# A minibinder at the histidine pocket of SixA

A histidine flanked by arginines marked the site studied on SixA, a phosphohistidine phosphatase from Alphaproteobacteria. Variants of a helical, 75-residue minibinder were compared in turn with the parent, meaning the best design up to that point. All structures were modelled, and every effect came from comparing computed interfaces rather than from measurement.

Target sequence: MRRLLLLRHGKADRHSAGGDRQRPLTRRGMEDARRMGEYLRDANIVPGLAVASDARRAKQTLDQVLEAFPGHVTHLIENTIYLATVDHLVEILRQTPDKVATLLAVGHNPGFAELASWLAGSGEADDLALMRSKFPTAALAMLDFETDHWADVGRGGARLARFVTPGILRGEATEDPD

Starting binder: SEEEEFNDRVSLFDALYELYLAKEAAGETGDPEKLEEELIDFFLEEQKRIGTVKTYSREEARTFVRAFLSLILSD

Backbone model:
């Protein structure tokens, strides 16, 4: 089994003196990223490898997530995740070393939302519907593949094991119990 | 090449970002349909100016601009 954690970067400030790539997280974005790291730690979900876009907001999100883990998590910056198409994101996934059982990727919409929808072929109906309707900042899609090789991941090959948003973690998404 | 197309997309995105901020500062972002069309027109001219390896059609430019607006407004 191979597990992909798709994490959209946290809420970012719209303005930056250094252009879009240098936009930082807001205070809320930092807090949401930290909570997501704590969620993963508490669930005993530890990435074997983490990759992030070189955009400041993605790097900051990764830093906040990784601070939750007591041990070292191997991580690197993959600048081509920035503004990546779905096709390019799939190539990044397929090039992941097979010794990596759990990959965390931090990046951007619309590519991440589209990729998650393209990969997910099964899961709880409510989770699939929520993910496909909205992939907010700092949302996490957990996608499980029954393949032995990252090179074999493709359309509909994943089960959506979880879809977690900052609102869910704060208890704000408790509406509509029916 | 794939690398050249990536560099072109980054250049076009940065140009849209600069224009969007200028329009926002001028109070010119309140009409979403007008803003979208203006950004598309700019995109098409900008790809000519920088000489992109791929020539985007107007519909491809609309897709790109909508992705840009979605990103900048929802990030």
């Amino acid at each position: 089994m191979r597990r992909l954690l798709l994490l959209r970067h946290g809420k970012a400030d719209r303005h930056s003196a250094g252009g879009d790539r240098q936009r930082p997280l807001t205070r809320r974005g930092m807090e949401d990223a930290r909570r997501m790291g704590e969620y993963l730690r508490d669930a005993n979900i530890v990435p074997g490898l983490a990759v992030a876009s070189d955009a400041r907001r993605a790097k900051q999100t990764l830093d906040q997530v990784l601070e939750a883990f007591p041990g070292h998590v191997t991580h690197l910056i993959e600048n081509t995740i920035y503004l990546a198409t779905v096709d390019h994101l799939v190539e990044i996934l397929r090039q992941t070393p097979d010794k990596v059982a759990t990959l965390l990727a931090v990046g951007h919409n619309p590519g991440f939302a589209e990729l998650a929808s393209w990969l997910a072929g099964s899961g709880e109906a409510d989770d699939l519907a929520l993910m496909r309707s909205k992939f907010p900042t700092a949302a996490l899609a957990m996608l499980d593949f029954e393949t032995d090789h990252w090179a074999d991941v493709g359309r509909g090959g994943a089960r959506l094991a979880r879809f977690v948003t900052p609102g869910i973690l704060r208890g704000e998404a408790t509406e509509d119990p029916d | 090449s794939e690398e050249e197309e990536f560099n072109d997309r980054v250049s076009l995105f940065d140009a849209l970002y600069e224009l969007y901020l200028a329009k926002e500062a001028a109070g010119e972002t309140g009409d979403p349909e007008k803003l979208e069309e203006e950004l598309i027109d700019f995109f098409l001219e900008e790809q000519k100016r920088i000489g992109t390896v791929k020539t985007y059609s107007r519909e491809e430019a609309r897709t790109f601009v909508r992705a840009f607006l979605s990103l900048i407004l929802s990030d």

In the starting model, the binder's first helix ran from target Thr80 to target Arg14 and His15. Its third helix led to the terminal Asp75, which lay against target His9.

## The pocket and the first helix

The D75Q design, changed at the binder's last residue, was set against the parent, and its predicted binding was inferior. Asp75 had formed salt bridges with target Arg8, Arg23 and Arg57, hydrogen-bonded to and rested against target His9, and paired its backbone with that of target Ala12. The glutamine design could not be placed reliably, perhaps because a neutral amide cannot offset so much positive charge.

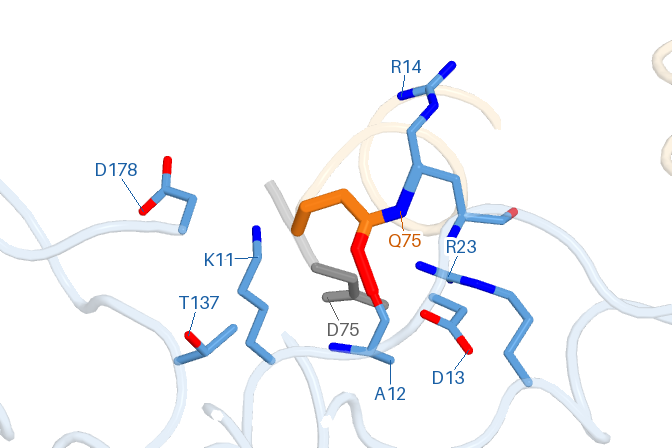
D75Q is shown with the old side chain in gray, the new in orange, and target Lys11, Ala12, Asp13, Arg14, Arg23 and Thr137 in blue. Here and below, any dashes link polar atoms that lie close in one sampled model; the discussion ignores those that don't recur across predictions.

V10Y, in the first helix, made predicted binding weaker. Binder Val10 had nestled against target Arg21 and Tyr82, whereas tyrosine left the binder's position uncertain. The ring may have been too large for the space.

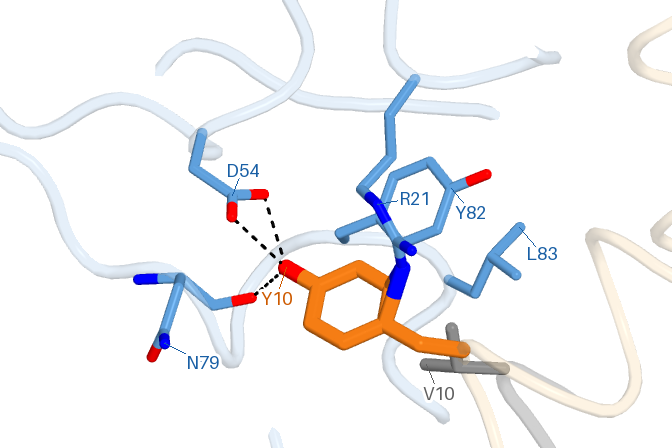
V10Y is shown with target Arg21, Asp54, Asn79, Tyr82 and Leu83.

F6R, a turn earlier, appeared beneficial to modelled binding. Both side chains lay against target Thr80, while binder Ile72 lost touch with target Arg23. These contacts did not explain the gain. The Arg6 design became the parent.

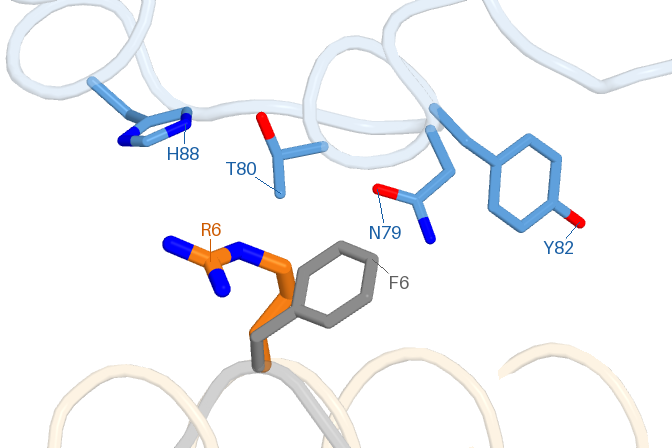
F6R is shown with target Asn79, Thr80, Tyr82 and His88.

Compared with this parent, the D75K design was predicted to bind far less well. No dependable arrangement replaced the network around binder Asp75. Lysine reversed the side chain's charge and was probably repelled by the target's arginines.

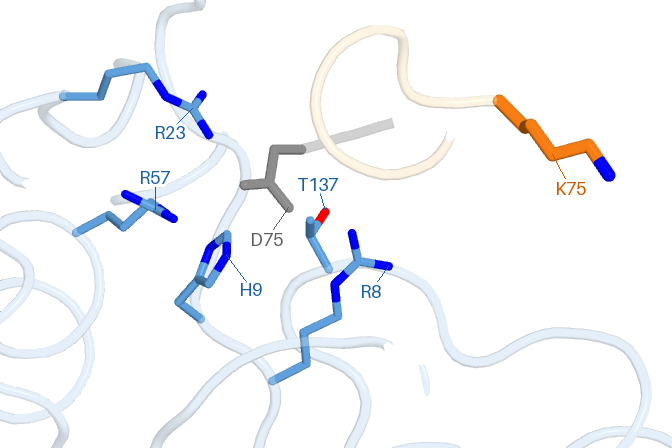
D75K is laid onto the parent's pose beside target Arg8, His9, Arg23, Arg57 and Thr137.

R9V, in the first helix, left predicted binding about the same and was not kept. Binder Arg9 had only grazed target Leu83 and Thr85, and valine found no lasting contact, so there was apparently little to lose.

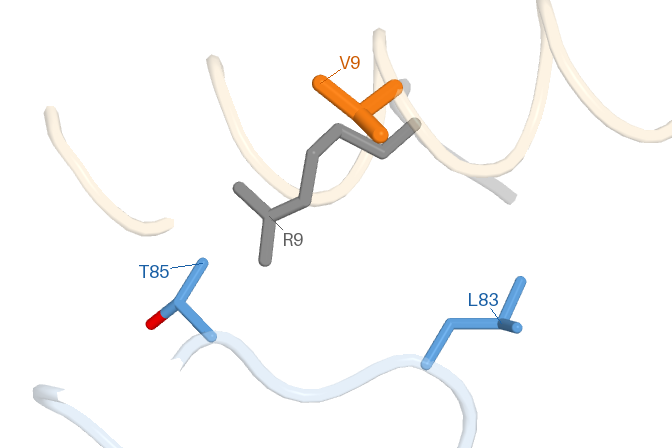
R9V is shown with target Leu83 and Thr85.

D14S/I72Q, spanning the first and third helices, appeared detrimental to computed binding. Serine gave up the faint contact of binder Asp14 with target Asp20 and Tyr82. Glutamine merely brushed target Arg14, against which binder Ile72 had packed, although binder Tyr20 gained a hydrogen bond to that arginine. Lost nonpolar packing was a plausible cause, but neither change was tested alone.

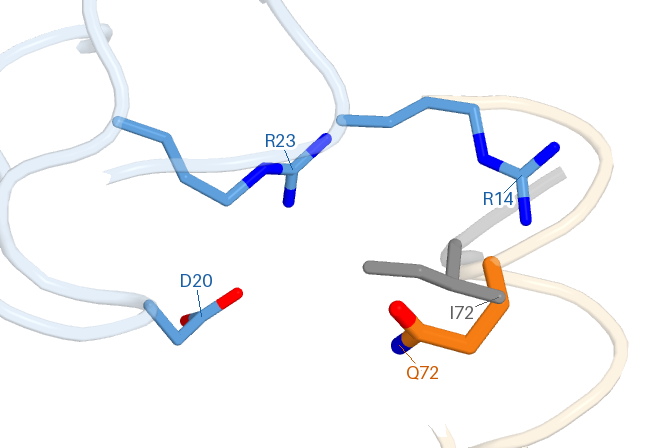
I72Q is shown with target Arg14, Asp20 and Arg23.

The R6F/V10I design proved inferior to the parent in predicted binding. Binder position 6 still met target Thr80, and position 10 still met target Tyr82, so the contacts offered no explanation. Undoing the favorable F6R change could have accounted for the decline, leaving the effect of isoleucine unresolved.

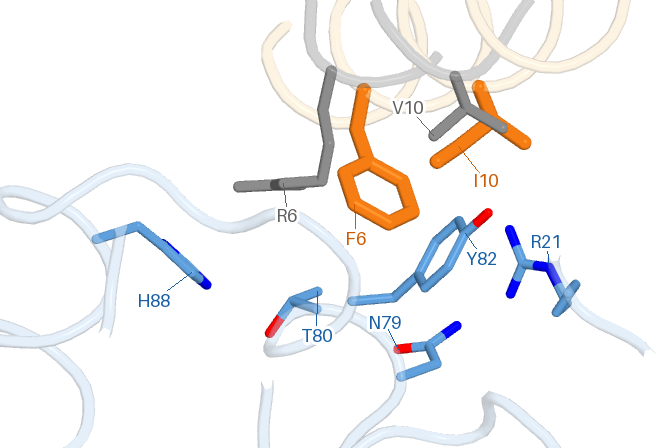
R6F/V10I is shown with target Arg21, Asn79, Thr80, Tyr82 and His88.

D75W, back at the binder's terminus, made predicted binding much weaker. The model settled on no trustworthy placement. A bulky, uncharged indole could not have reproduced the aspartate's salt bridges and probably suited the polar pocket poorly.

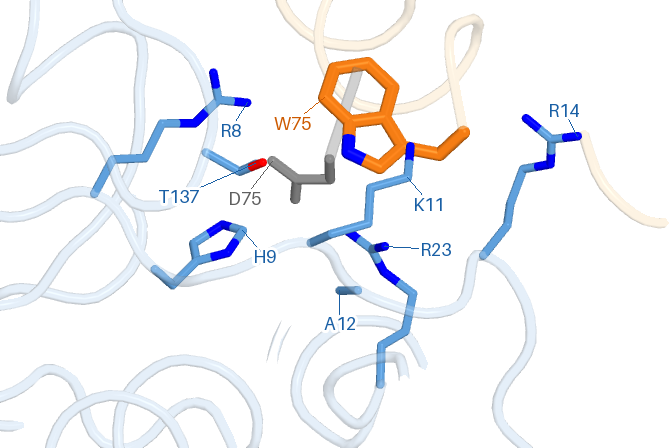
D75W is laid onto the parent's pose near target Arg8, His9, Ala12, Arg14 and Arg23.

D75E appeared strongly detrimental to modelled binding. Glutamate preserved the charge and added only a methylene group, yet the complex again lacked a reliable geometry. Taken together, the replacements of binder Asp75 suggested that the pocket needed both a negative charge and the short reach of aspartate.

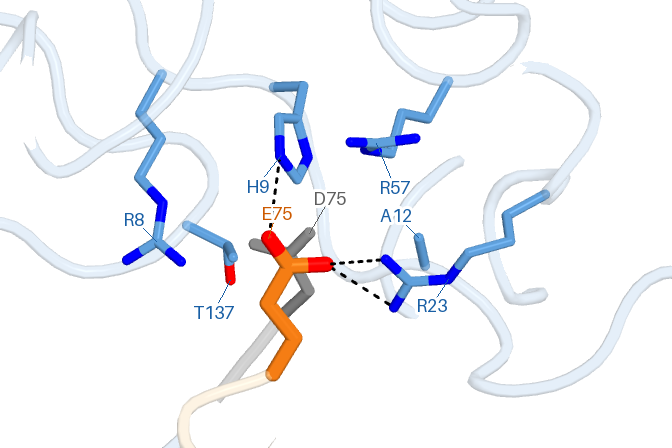
D75E is shown with target Arg8, His9, Ala12, Arg23 and Arg57.

## The surface around target Tyr82

The F13N design, changed midway along the first helix, was set against the parent, and its predicted binding was far superior. Binder Phe13 had leaned on target Asp20 and Leu83. Asparagine kept the leucine contact while hydrogen-bonding to target Asp20 and Tyr82. A small amide probably satisfied polar groups that a phenyl ring could only cover. Asn13 joined Arg6 in the parent.

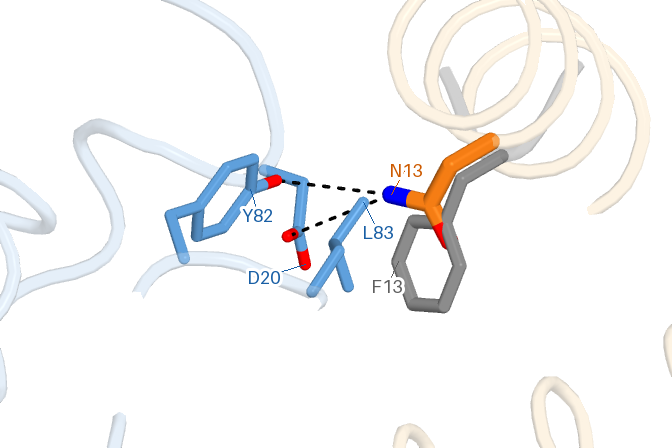
F13N is shown with target Asp20, Tyr82 and Leu83.

R6Y made predicted binding stronger. In the Asn13 parent, binder Arg6 had touched target Thr80 and hydrogen-bonded to the backbone of target Asn79 and Tyr82, but it also sat near the positive charge of target Arg21. Tyrosine retained the backbone bonds, presumably without the electrostatic cost, and was carried forward.

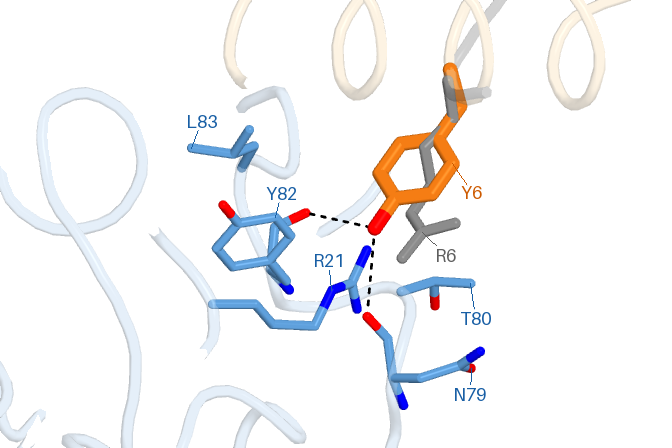
R6Y is shown with target Arg21, Asn79, Thr80, Tyr82 and Leu83.

## The loop bearing target Arg14

Y17H, farther along the first helix, appeared highly detrimental to computed binding. Binder Tyr17 had hydrogen-bonded to the backbone of target Arg14 and Ser16 while lying across target Gly19, Asp20 and Arg23. Histidine lost the Ser16 bond and the Gly19 contact, although binder Leu21 gained packing against target His15. The shorter side chain seemed unable to span the loop.

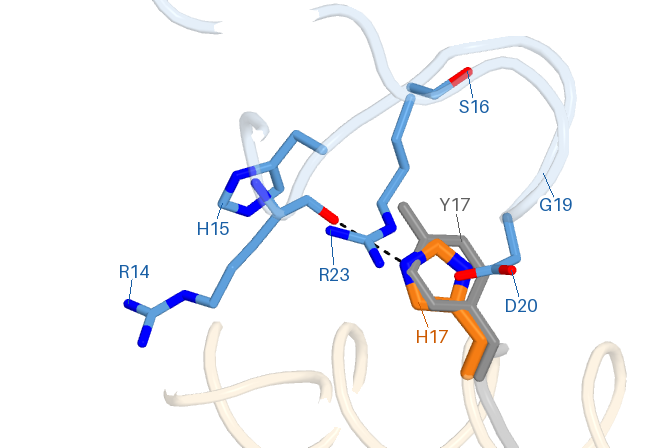
Y17H is shown with target Arg14, His15, Ser16, Gly19, Asp20 and Arg23.

Against the same parent, the E24R design showed inferior predicted binding. Binder Glu24, late in the first helix, had made a salt bridge with target Arg14 and a hydrogen bond to target His15. Arginine lost both and rested against Arg14, bringing like charges together. A contact gained between binder Leu21 and target His15 apparently did not compensate.

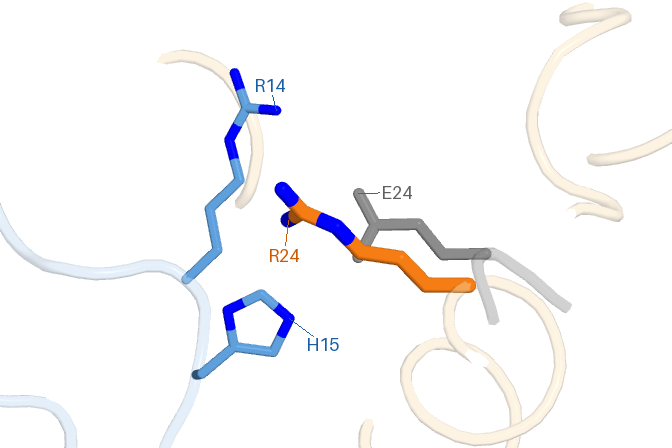
E24R is shown with target Arg14 and His15.

R9F/E24Q made modelled binding much weaker. Binder Phe9 settled against target Leu83, while binder Gln24 kept the hydrogen bond to target His15 but lost the salt bridge to target Arg14. That loss probably contributed. However, outright charge reversal at position 24 had cost less, so phenylalanine or the combination may also have mattered.

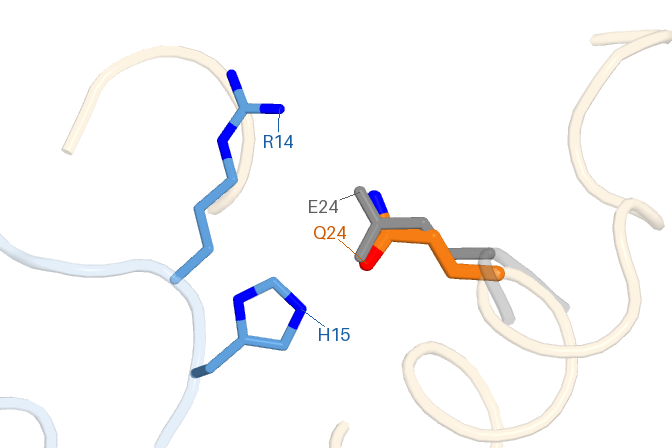
E24Q is shown with target Arg14 and His15.

## The two ends of the binder

Y6L, early in the first helix, appeared severely detrimental to predicted binding. Leucine touched target Thr80 but could not make the tyrosine's hydrogen bonds to the backbone of target Asn79 and Tyr82. Elsewhere, binder Arg9 gained a bond to the backbone of target Leu83, and binder Leu21 met target His15. As with phenylalanine, nonpolar contact alone seemed to serve position 6 poorly.

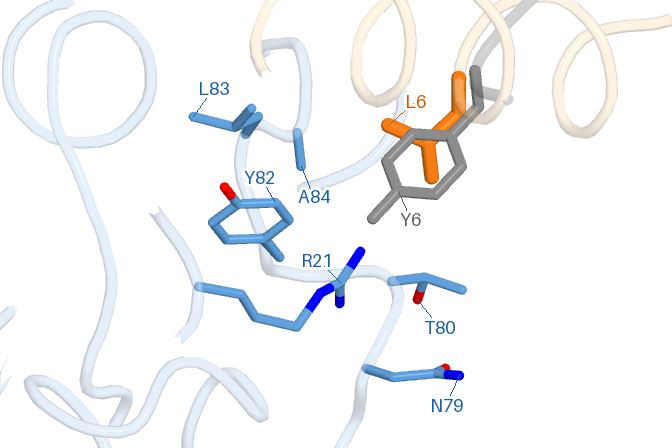
Y6L is shown with target Arg21, Asn79, Thr80, Tyr82 and Leu83.

The S74T design, changed at the end of the third helix, was practically indistinguishable from the parent in predicted binding. Both residues hydrogen-bonded to target Arg8, suggesting that the added methyl group was simply tolerated. The parent kept Ser74.

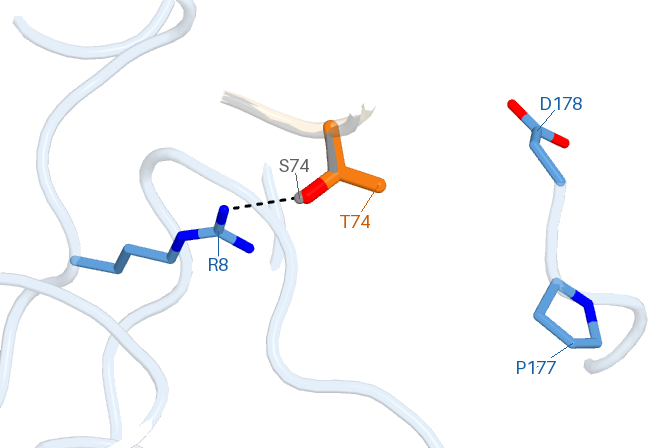
S74T is shown with target Arg8, Pro177 and Asp178.

E2R, at the start of the first helix, made no appreciable difference to computed binding. It removed a like-charge pairing between binder Glu2 and target Glu91, but arginine found no stable partner. The original repulsion was probably minor, and Glu2 stayed.

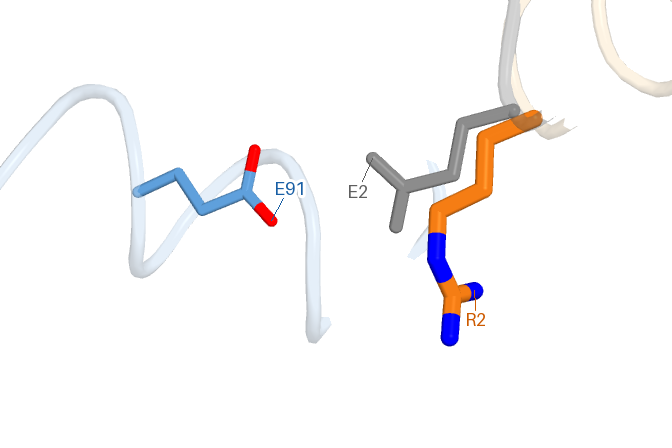
E2R is shown with target Glu91.

L71N/L73N, in the third helix, appeared beneficial to predicted binding. Binder Leu71 had rested against target Asn109, and asparagine hydrogen-bonded to that residue's backbone instead. Binder position 73 only skimmed target Arg14 before and after. The new bond offered a possible explanation, but the two changes were never separated. Both were retained.

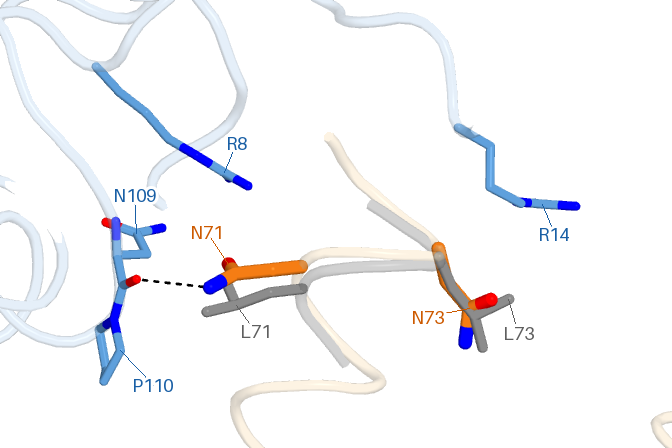
L71N/L73N is shown with target Arg8, Arg14, Asn109 and Pro110.

## The whole interface

The best design differed from the start by F6Y/F13N/L71N/L73N. Its predicted binding was far better than the starting binder's, and its interface was modelled with confidence.

Final binder: SEEEEYNDRVSLNDALYELYLAKEAAGETGDPEKLEEELIDFFLEEQKRIGTVKTYSREEARTFVRAFLSNINSD

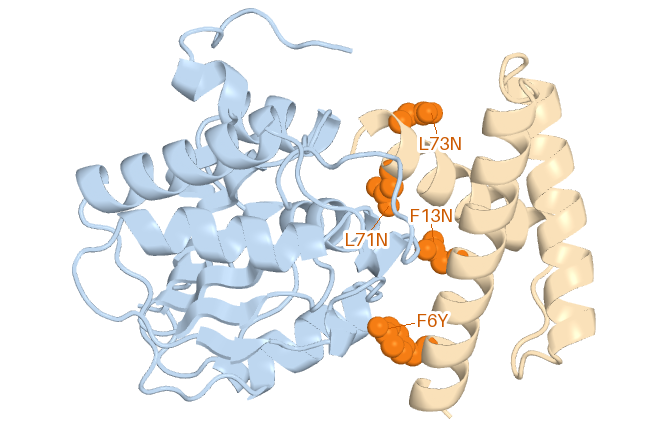
The final complex is shown with the target in pale blue, the binder in pale orange, and side chains that differ from the start as orange spheres.

The predictions favored a binder anchored by a terminal aspartate at position 75, among target Arg8, His9, Arg23 and Arg57. Along the first helix, they favored tyrosines at positions 6 and 17 to reach the target's backbone, a compact valine at 10 against target Tyr82, asparagine at 13 to bond with target Asp20 and Tyr82, and glutamate at 24 beside target Arg14 and His15. In the third helix, serine or threonine served at 74, while support for isoleucine at 72 and asparagines at 71 and 73 came only from paired changes.

Binder positions 2 and 9 each tolerated the single change tried there. The models disfavored every tested replacement of binder Asp75, even glutamate, along with purely nonpolar side chains at 6 and 13, a large ring at 10, a shorter ring at 17 and a positive charge at 24. Overall, they preferred polar side chains whose length and charge matched their partners on SixA.